The binding site on this DUF503 domain-containing protein poses a mixed chemical problem. Its helices, strands and loops set charged side chains beside small and hydrophobic ones, so a binder has to cover nonpolar surface without leaving buried charges unpaired. The binder here is an antibody Fv, numbered sequentially along each chain. All structures and binding effects described are computed, and none is measured.

Target: MPAFVGLLTIDLQIPGASTLKQKRSAVKSLRERLVRQFSASVAETDQLDDPRRATLAVACVSGDKKHVEKVLANIEAAACRDRDVIVEGAFAEIL

Starting design: VH: QVQLQQSGAELMKPGASVKISCKATGYDLFDGPLEWVKQRPGHGLEWIGEIFPIFGNVHYNEKFKGKATFTADKSSNTAYMQLSSLTSEDSAVYYCARLLAAITEAESYWGQGTSVTVSS VL: DIKMTQSPSSMYASLGERVTITCKASQDVRKLLNWFQQKPGKSPKTLIYRGSKLEDGVPSRFSGSGSGQDYSLTISSLEYEDMGIYYCLQAHGQHSTFGSGTKLEIK

Here is the predicted structure of the unmutated complex.
Amino acid sequence: MPAFVGLLTIDLQIPGASTLKQKRSAVKSLRERLVRQFSASVAETDQLDDPRRATLAVACVSGDKKHVEKVLANIEAAACRDRDVIVEGAFAEIL
Amino acid sequence: QVQLQQSGAELMKPGASVKISCKATGYDLFDGPLEWVKQRPGHGLEWIGEIFPIFGNVHYNEKFKGKATFTADKSSNTAYMQLSSLTSEDSAVYYCARLLAAITEAESYWGQGTSVTVSS
Amino acid sequence: DIKMTQSPSSMYASLGERVTITCKASQDVRKLLNWFQQKPGKSPKTLIYRGSKLEDGVPSRFSGSGSGQDYSLTISSLEYEDMGIYYCLQAHGQHSTFGSGTKLEIK
């Protein structure tokens, strides 16, 4: 049975942050919530030195390709519910 | 054709519980969140909460915590809302709705509504 | 929770008239604001999402604008079929809040 790995890249603005510490606090909160709610692997992977922007990478693995796609779509919708960030864009792919 | 089909009208006694169903056809209910909305006669719309069916994550309006419970069943592609300890203030039309599953989705869908009447 | 102040609560307007309905949020909702129309006896229908984006199948006479705390729905030229009740909904954060509604009547 094949394993499918999905990757979701989420581009964020953090308009309430003016320092890297403030940005990292908002991003950490979101990351931890997404991990808790969806049992996914989540990391900040780009724009690490920009206090107002972040890029999150989300990974999910399953033997069911459609399940991976659904989990990633739900994580994107949940990220849009966060009060401290603005989701500027998102891109999902199966590796 | 996407459709959200809700269960029929309910006449209930105070103190009872009711379970309203919302069956999705034309799309997979588990692809994104589903919203529940209340509308009392002569009143506006009131957001009850939402469920992410894929893992059962819920967000409730604080007013409805302990009143409403959301569930979903994958095999029947159906969501449910249970209302407990009914009073006359629970008499309303209740809607399920798929409003936004992702930031790029342009289409939304509303159920036809389920009337719940609580009488003494 | 974020409070939504919708105005007016009701209004009368003539066919062909430009109509504007407003919603003010108690805090910045980052354009995560939708507009709905409800005709008597019917389920609500989505008109505008994310502040200004028109839902598929909605006539182009409808438009949404605004940012931050202040949002407006405009009907450029009122038609008889536009009669009904209009609601805004903020979707910022984990909880959503509807505005109180605007009843639009013609003549």
């Amino acid at each position: 049975m094949p394993a499918f790995v999905g990757l979701l890249t989420i581009d964020l603005q953090i308009p309430g942050a003016s320092t890297l510490k403030q940005k990292r606090s908002a991003v950490k909160s979101l990351r931890e919530r997404l991990v808790r709610q969806f049992s996914a692997s989540v990391a900040e992977t780009d724009q690490l030195d920009d206090p107002r922007r972040a890029t999150l990478a989300v990974a999910c693995v399953s033997g069911d390709k459609k399940h991976v796609e659904k989990v990633l779509a739900n994580i994107e919708a949940a990220a849009c519910r966060d009060r401290d960030v603005i989701v500027e864009g998102a891109f999902a792919e199966i590796l | 054709q996407v459709q959200l089909q809700q269960s029929g009208a309910e006449l209930m006694k105070p103190g009872a519980s009711v379970k309203i169903s919302c069956k999705a056809t034309g799309y997979d209910l588990f692809d994104g969140p589903l919203e529940w909305v209340k509308q009392r006669p002569g009143h506006g719309l009131e957001w009850i909460g939402e469920i992410f069916p894929i893992f059962g994550n819920v967000h409730y309006n604080e007013k409805f915590k302990g009143k409403a419970t959301f569930t979903a069943d994958k095999s029947s592609n159906t969501a449910y809302m249970q209302l407990s300890s009914l009073t006359s203030e629970d008499s309303a039309v209740y809607y399920c709705a798929r409003l936004l599953a992702a930031i790029t989705e342009a289409e939304s869908y509303w159920g036809q509504g389920t009337s719940v009447t609580v009488s003494s | 929770d974020i409070k939504m102040t919708q105005s007016p609560s009701s209004m009368y307007a003539s066919l062909g008239e430009r109509v504007t309905i407003t919603c003010k949020a108690s805090q910045d909702v980052r354009k995560l604001l939708n507009w709905f129309q409800q005709k008597p006896g019917k389920s609500p229908k989505t008109l505008i999402y994310r502040g200004s984006k028109l839902e598929d199948g909605v006539p182009s006479r409808f438009s949404g604008s605004g940012s931050g705390q202040d949002y407006s729905l405009t009907i450029s030229s009122l038609e008889y079929e536009d009669m009904g009740i209009y609601y805004c909904l903020q979707a910022h954060g984990q909880h959503s809040t509807f505005g109180s509604g605007t009843k639009l009547e013609i003549k």

Each trial builds on the best design so far, and its substitutions are dropped unless noted as kept.

## Trial 1: heavy-chain 50, light-chain 96

Alanine goes in place of heavy-chain Glu50 and leucine in place of light-chain Ser96. The glutamate forms a salt bridge with target Arg81, and the serine hydrogen-bonds to it. When binding is examined, the predicted result is a large loss. No reliable complex emerges, plausibly because the arginine loses two polar partners at once.

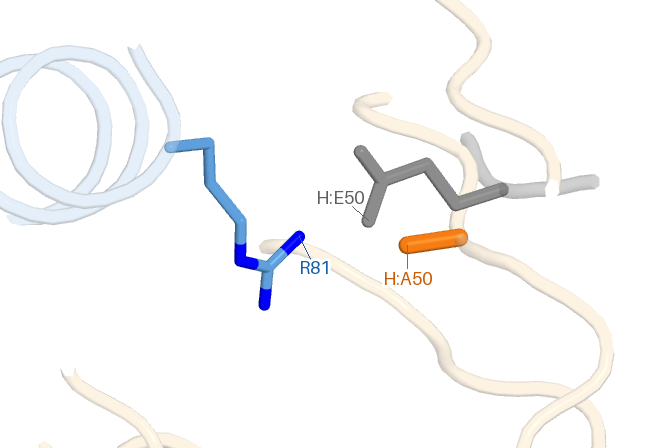
Alanine in place of heavy-chain Glu50 near target Arg81, with the old side chain gray, the new one orange and the target blue. Here and below, any dashes link polar atoms that lie close in one sampled model; the description keeps to bonds found in a majority of the models.

## Trial 2: heavy-chain 32

Leucine goes in place of heavy-chain Gly32, which grazes target Asn74. Checked in silico, this looks like a major downgrade. The binder's placement becomes uncertain. There may be no room for a side chain, or the loop may need glycine's backbone freedom.

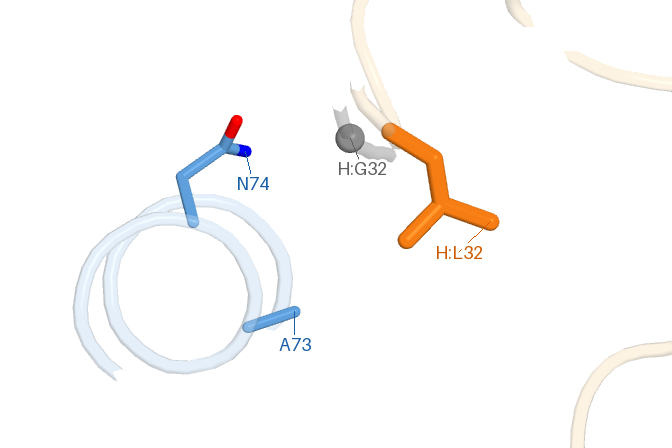
Leucine in place of heavy-chain Gly32, with target Ala73 and Asn74.

## Trial 3: heavy-chain 28 and 52

The heavy chain takes tryptophan in place of Asp28, which pairs with target Lys70, and leucine in place of Phe52, which lies against target Asn74, Ala77 and Ala78. In the computed run, the pair appears to compromise binding severely. No dependable pose results, and losing either the charge pair or the ring could be responsible.

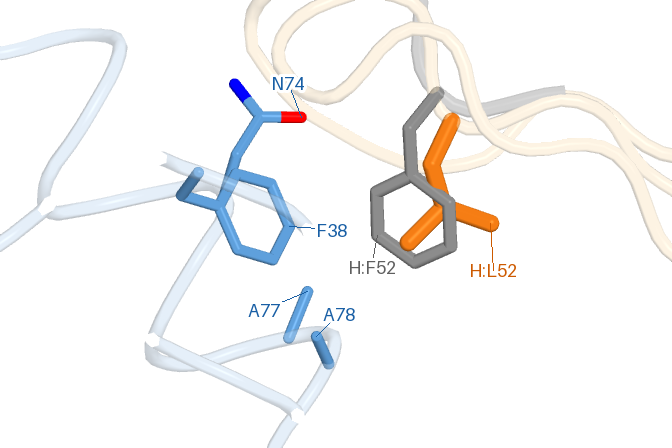
Leucine in place of heavy-chain Phe52, overlaid on the earlier pose, with target Phe38, Asn74, Ala77 and Ala78.

## Trial 4: heavy-chain 52 and 54

Tyrosine goes in place of heavy-chain Phe52, the ring over target Ala77 and Ala78. Valine goes in place of heavy-chain Ile54, which contacts target Phe38, His67, Lys70, Val71 and Asn74. These substitutions are predicted to be detrimental to binding. The pose is unresolved; a buried hydroxyl or a shorter side chain might spoil a close fit.

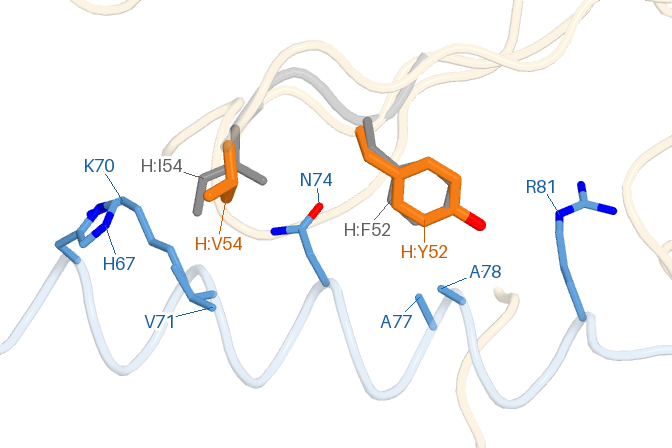
Tyrosine and valine in place of heavy-chain Phe52 and Ile54, with target residues including Val71, Asn74 and Ala77.

## Trial 5: heavy-chain 52, light-chain 32

Leucine in place of heavy-chain Phe52, over the target helix, now comes with phenylalanine in place of light-chain Leu32, which brushes target Cys80. Per the model, binding moves sharply downward. The complex cannot be placed reliably. Suspicion falls on leucine at 52, shared with trial 3, although it is never tested alone.

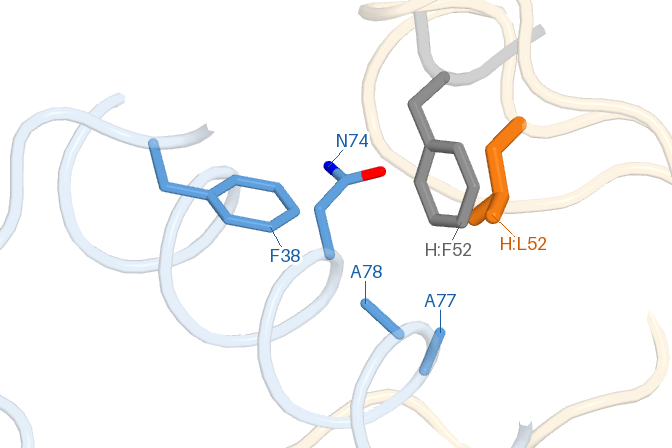
Leucine in place of heavy-chain Phe52, with target Phe38, Asn74, Ala77 and Ala78.

## Trial 6: heavy-chain 31 and 103

The heavy chain takes alanine in place of Asp31, which skims target Lys70, Ala73 and Asn74, and leucine in place of Ile103, which rests on target Cys80. The predicted result is a gain in binding, and both are kept. Ala31 sits against Lys70 and Leu103 reaches target Val87 and Gly89, although heavy-chain Asn57 loses its hydrogen bond to the backbone of target Gln37. Better nonpolar packing may explain the gain, but the two contributions cannot be separated.

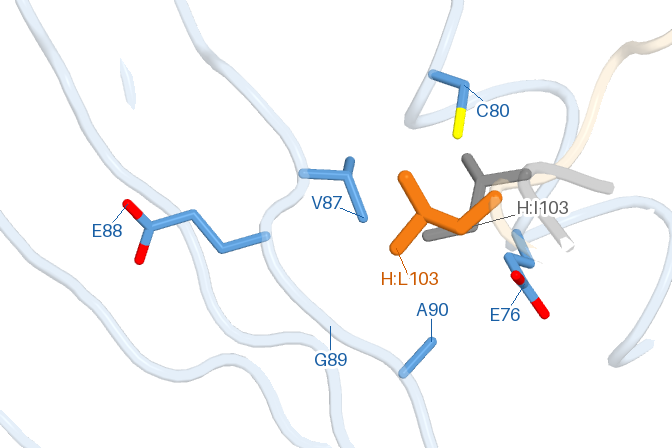
Leucine in place of heavy-chain Ile103, with target residues including Cys80, Val87 and Gly89.

## Trial 7: heavy-chain 32, light-chain 50

Glutamate goes in place of heavy-chain Gly32, beside target Asn74, and histidine in place of light-chain Arg50, which lightly touches target Cys80 and Val87. In silico, this looks like a steep downgrade. No clear docking emerges. Losing the glycine could suffice, as in trial 2, so the histidine's effect is unknown.

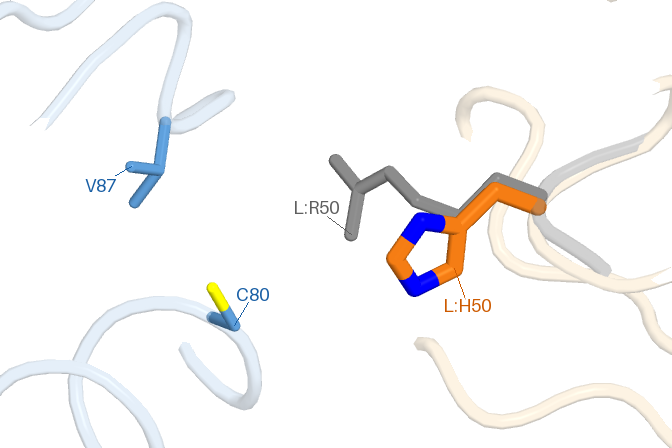
Histidine in place of light-chain Arg50, overlaid on the earlier pose, with target Cys80 and Val87.

## Trial 8: heavy-chain 59 and 103

The heavy chain takes aspartate in place of His59, which grazes target Gln37, and tyrosine in place of Leu103, which covers target Val87 and Gly89. In the computed run, this appears to compromise binding. Asp59 makes no lasting contact, and Tyr103 lies against target Glu76 instead. The ring may fit the strand surface poorly, though the aspartate could also contribute.

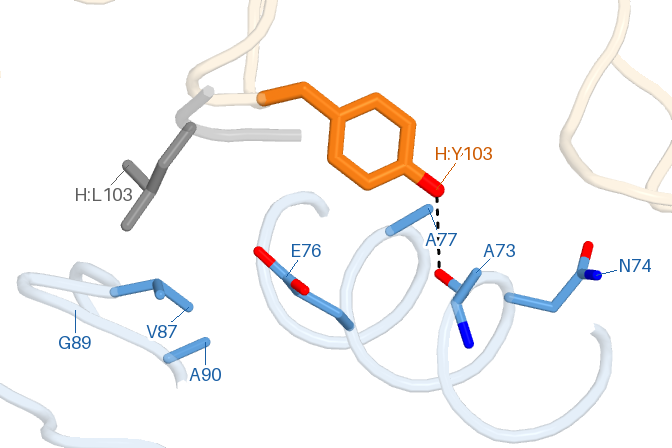
Tyrosine in place of heavy-chain Leu103, with target residues including Glu76, Val87 and Gly89.

## Trial 9: heavy-chain 57, light-chain 50

Serine goes in place of heavy-chain Asn57, loosely touching target Gln37 and Phe38, and lysine in place of light-chain Arg50, at the edge of target Cys80 and Val87. The pair is predicted to be highly detrimental to binding. The pose becomes uncertain, which such slight contacts do not explain.

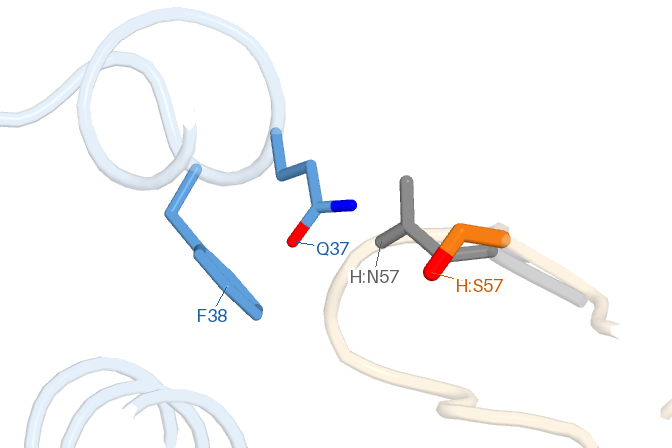
Serine in place of heavy-chain Asn57, overlaid on the earlier pose, with target Gln37 and Phe38.

## Trial 10: heavy-chain 28 and 32

The heavy chain takes leucine in place of Asp28, the partner of target Lys70, and isoleucine in place of Gly32, next to target Asn74. Per the model, binding moves far downward. No trustworthy complex forms. Crowding at 32 is again plausible, perhaps compounded by the missing salt bridge.

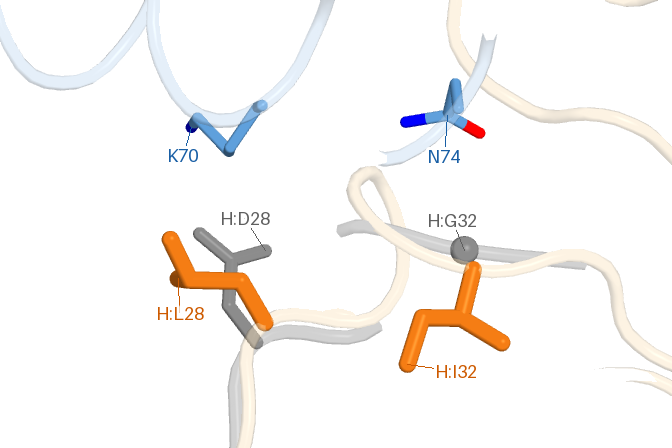
Leucine and isoleucine in place of heavy-chain Asp28 and Gly32, overlaid on the earlier pose, with target Lys70 and Asn74.

## Trial 11: heavy-chain 28 and 103

Glutamate goes in place of heavy-chain Asp28, paired with target Lys70, and valine in place of heavy-chain Leu103, over target Val87 and Gly89. The predicted result is a large loss of binding. Glu28 retains the salt bridge. Val103 still touches Val87 and forms a backbone hydrogen bond to target Glu76, but no longer covers Gly89. Valine may be too short, or the longer acid may carry a cost.

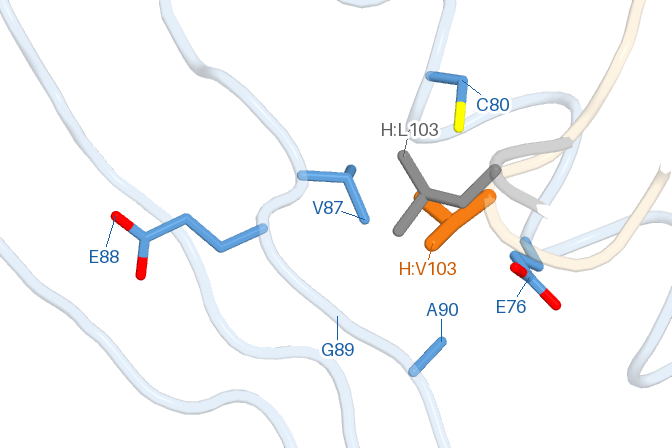
Valine in place of heavy-chain Leu103, with target residues including Glu76, Val87 and Gly89.

## Trial 12: light-chain 30 and 96

The light chain takes valine in place of Arg30, which lies along target Pro15 and Ile86, and glutamate in place of Ser96, hydrogen-bonded to target Arg81. Checked in silico, this looks like a major downgrade. The binder finds no convincing position. Valine may lack reach, or another acid may crowd heavy-chain Glu35 and Glu50, which already pair with Arg81.

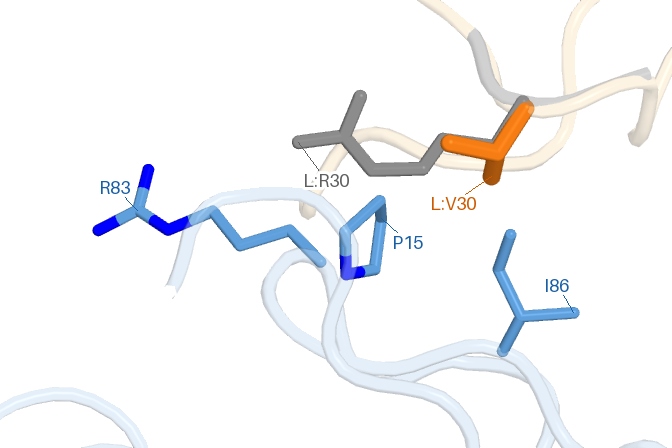
Valine in place of light-chain Arg30, overlaid on the earlier pose, with target Pro15, Arg83 and Ile86.

## Trial 13: heavy-chain 50

Valine goes in place of heavy-chain Glu50, which forms a salt bridge with target Arg81. In the computed run, this appears to weaken binding. Val50 only brushes the arginine and cannot balance its charge. With no other substitution present, the lost salt bridge is the likely cause.

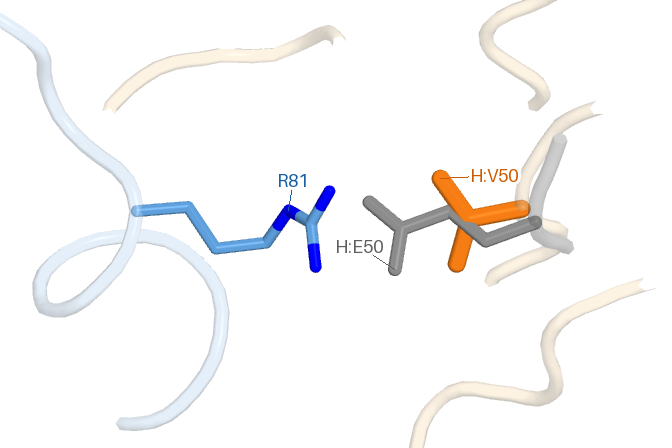
Valine in place of heavy-chain Glu50, with target Arg81.

## Trial 14: heavy-chain 28, light-chain 92

Threonine goes in place of heavy-chain Asp28, the partner of target Lys70. Tryptophan goes in place of light-chain His92, which leans on target Arg83 and hydrogen-bonds to its backbone. The pair is predicted to be very detrimental to binding. No pose is well supported, perhaps because polar contacts at two separate places are disturbed.

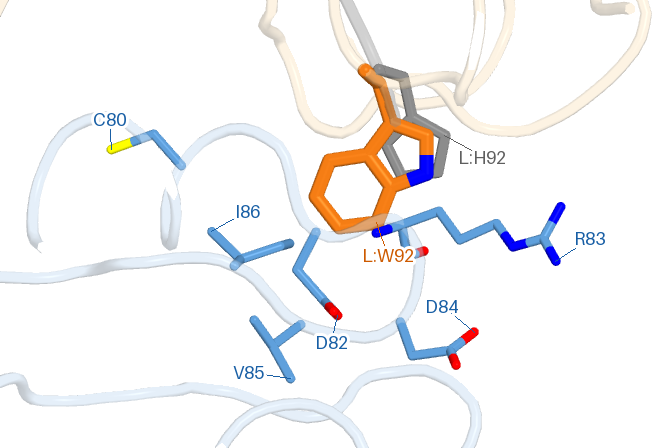
Tryptophan in place of light-chain His92, overlaid on the earlier pose, with target residues including Asp82, Arg83 and Ile86.

## Trial 15: heavy-chain 52

Histidine goes in place of heavy-chain Phe52, which covers target Asn74, Ala77 and Ala78. Per the model, binding moves steeply downward, and the placement is unreliable. A smaller, polar ring probably suits the alanine surface poorly. Alongside the leucine and tyrosine variants, this suggests that both shape and nonpolar character matter.

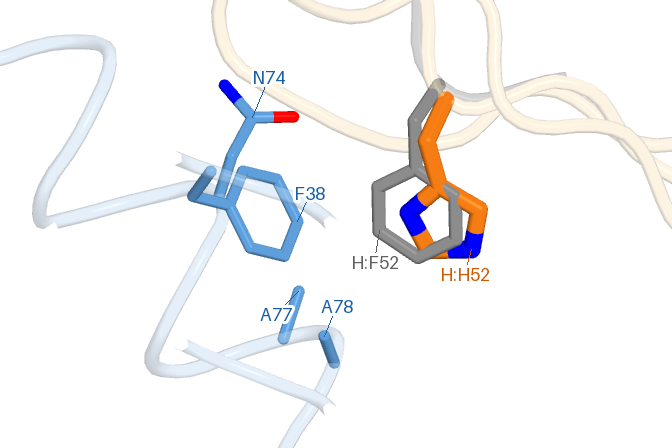
Histidine in place of heavy-chain Phe52, overlaid on the earlier pose, with target Phe38, Asn74, Ala77 and Ala78.

## Trial 16: heavy-chain 57

Leucine goes in place of heavy-chain Asn57, in marginal contact with target Gln37 and Phe38. When binding is examined, the predicted result is a large loss. The complex is poorly defined, and the old contacts do not show why.

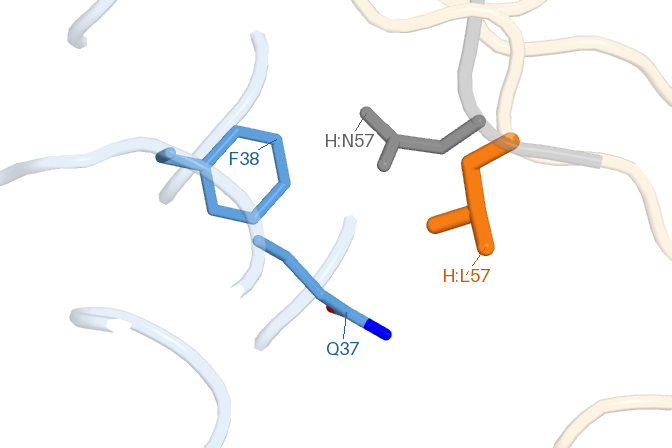
Leucine in place of heavy-chain Asn57, with target Gln37 and Phe38.

## Trial 17: light-chain 30

Tyrosine goes in place of light-chain Arg30, which rests against target Pro15 and Ile86. Checked in silico, this looks like an upgrade, and it is kept. Tyr30 touches the same residues. An aromatic face probably suits these nonpolar side chains better, and removing a positive charge near target Arg83 may help.

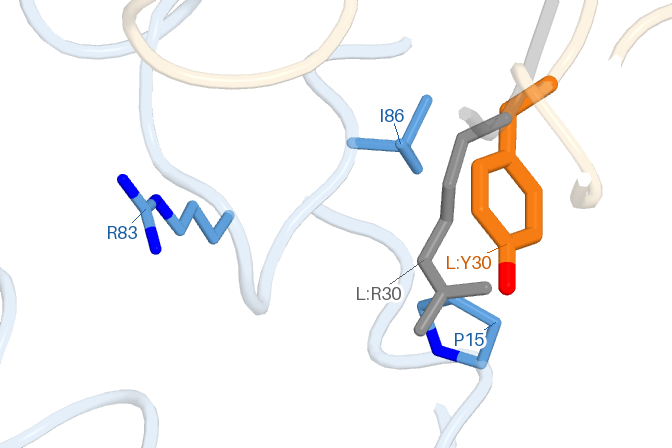
Tyrosine in place of light-chain Arg30, with target Pro15, Arg83 and Ile86.

## Trial 18: heavy-chain 57, light-chain 91

Isoleucine goes in place of heavy-chain Asn57, now just grazing target Gln37, and leucine in place of light-chain Ala91, whose backbone hydrogen-bonds to target Arg81. In the computed run, this appears to boost binding, and both are kept. Ile57 settles against target Gln37 and Phe38, while Leu91 preserves the backbone bond. Heavy-chain Ala31 regains contact with target Lys70, and heavy-chain Ala102 leaves target Glu76. Since leucine at 57 fares badly, hydrophobicity alone is no explanation. Isoleucine's branching may fit better, or Leu91 may supply the gain.

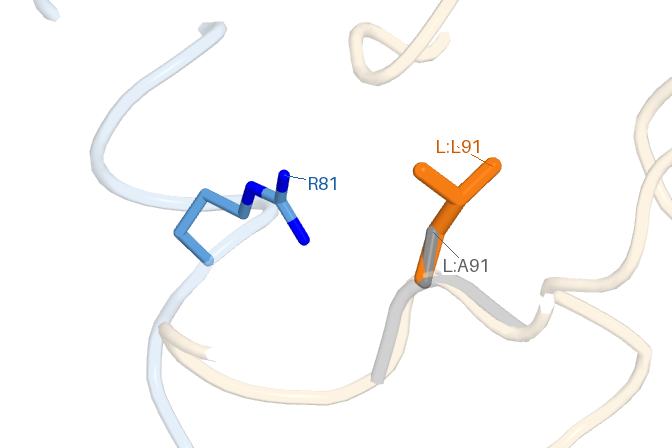
Leucine in place of light-chain Ala91, with target Arg81.

## The resulting design

The best design overall carries heavy-chain Ala31, Ile57 and Leu103 with light-chain Tyr30 and Leu91. It is predicted to bind far better than the starting design, with a confidently modelled interface.

Final design: VH: QVQLQQSGAELMKPGASVKISCKATGYDLFAGPLEWVKQRPGHGLEWIGEIFPIFGIVHYNEKFKGKATFTADKSSNTAYMQLSSLTSEDSAVYYCARLLAALTEAESYWGQGTSVTVSS VL: DIKMTQSPSSMYASLGERVTITCKASQDVYKLLNWFQQKPGKSPKTLIYRGSKLEDGVPSRFSGSGSGQDYSLTISSLEYEDMGIYYCLQLHGQHSTFGSGTKLEIK

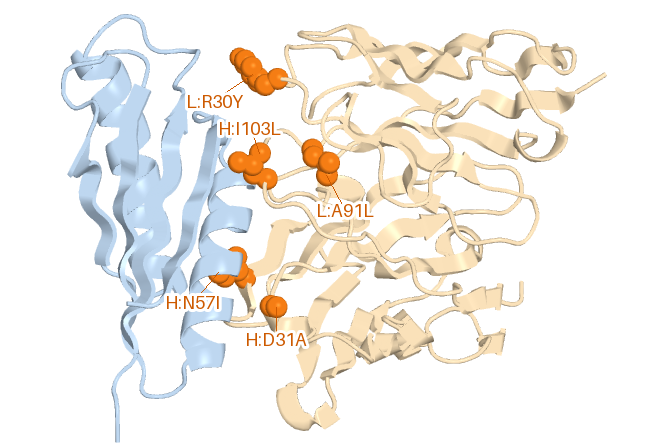
The whole final complex, target pale blue and binder pale orange, with side chains that differ from the start as orange spheres.

## What this target wants

The predictions favor surrounding target Arg81 with polar partners: acids at heavy-chain 35 and 50, serine at light-chain 96, and backbone hydrogen bonds from light-chain 91, 93 and 94. Heavy-chain Asp28 pairs with target Lys70 and light-chain His92 holds target Arg83, although neither is tested alone.

Elsewhere they favor closely fitted nonpolar side chains. Heavy-chain Phe52 covers target Ala77 and Ala78, with heavy-chain Ile54, Phe55 and Ile57 spanning the patch around target Val71 and Phe38. Heavy-chain Leu103 reaches target Val87 and Gly89, and light-chain Tyr30 covers target Pro15 and Ile86.

They argue against adding a bulky side chain at heavy-chain 32, removing the acid at heavy-chain 50, replacing heavy-chain Phe52, or putting leucine at heavy-chain 57. Even similar side chains should not be assumed interchangeable on this surface.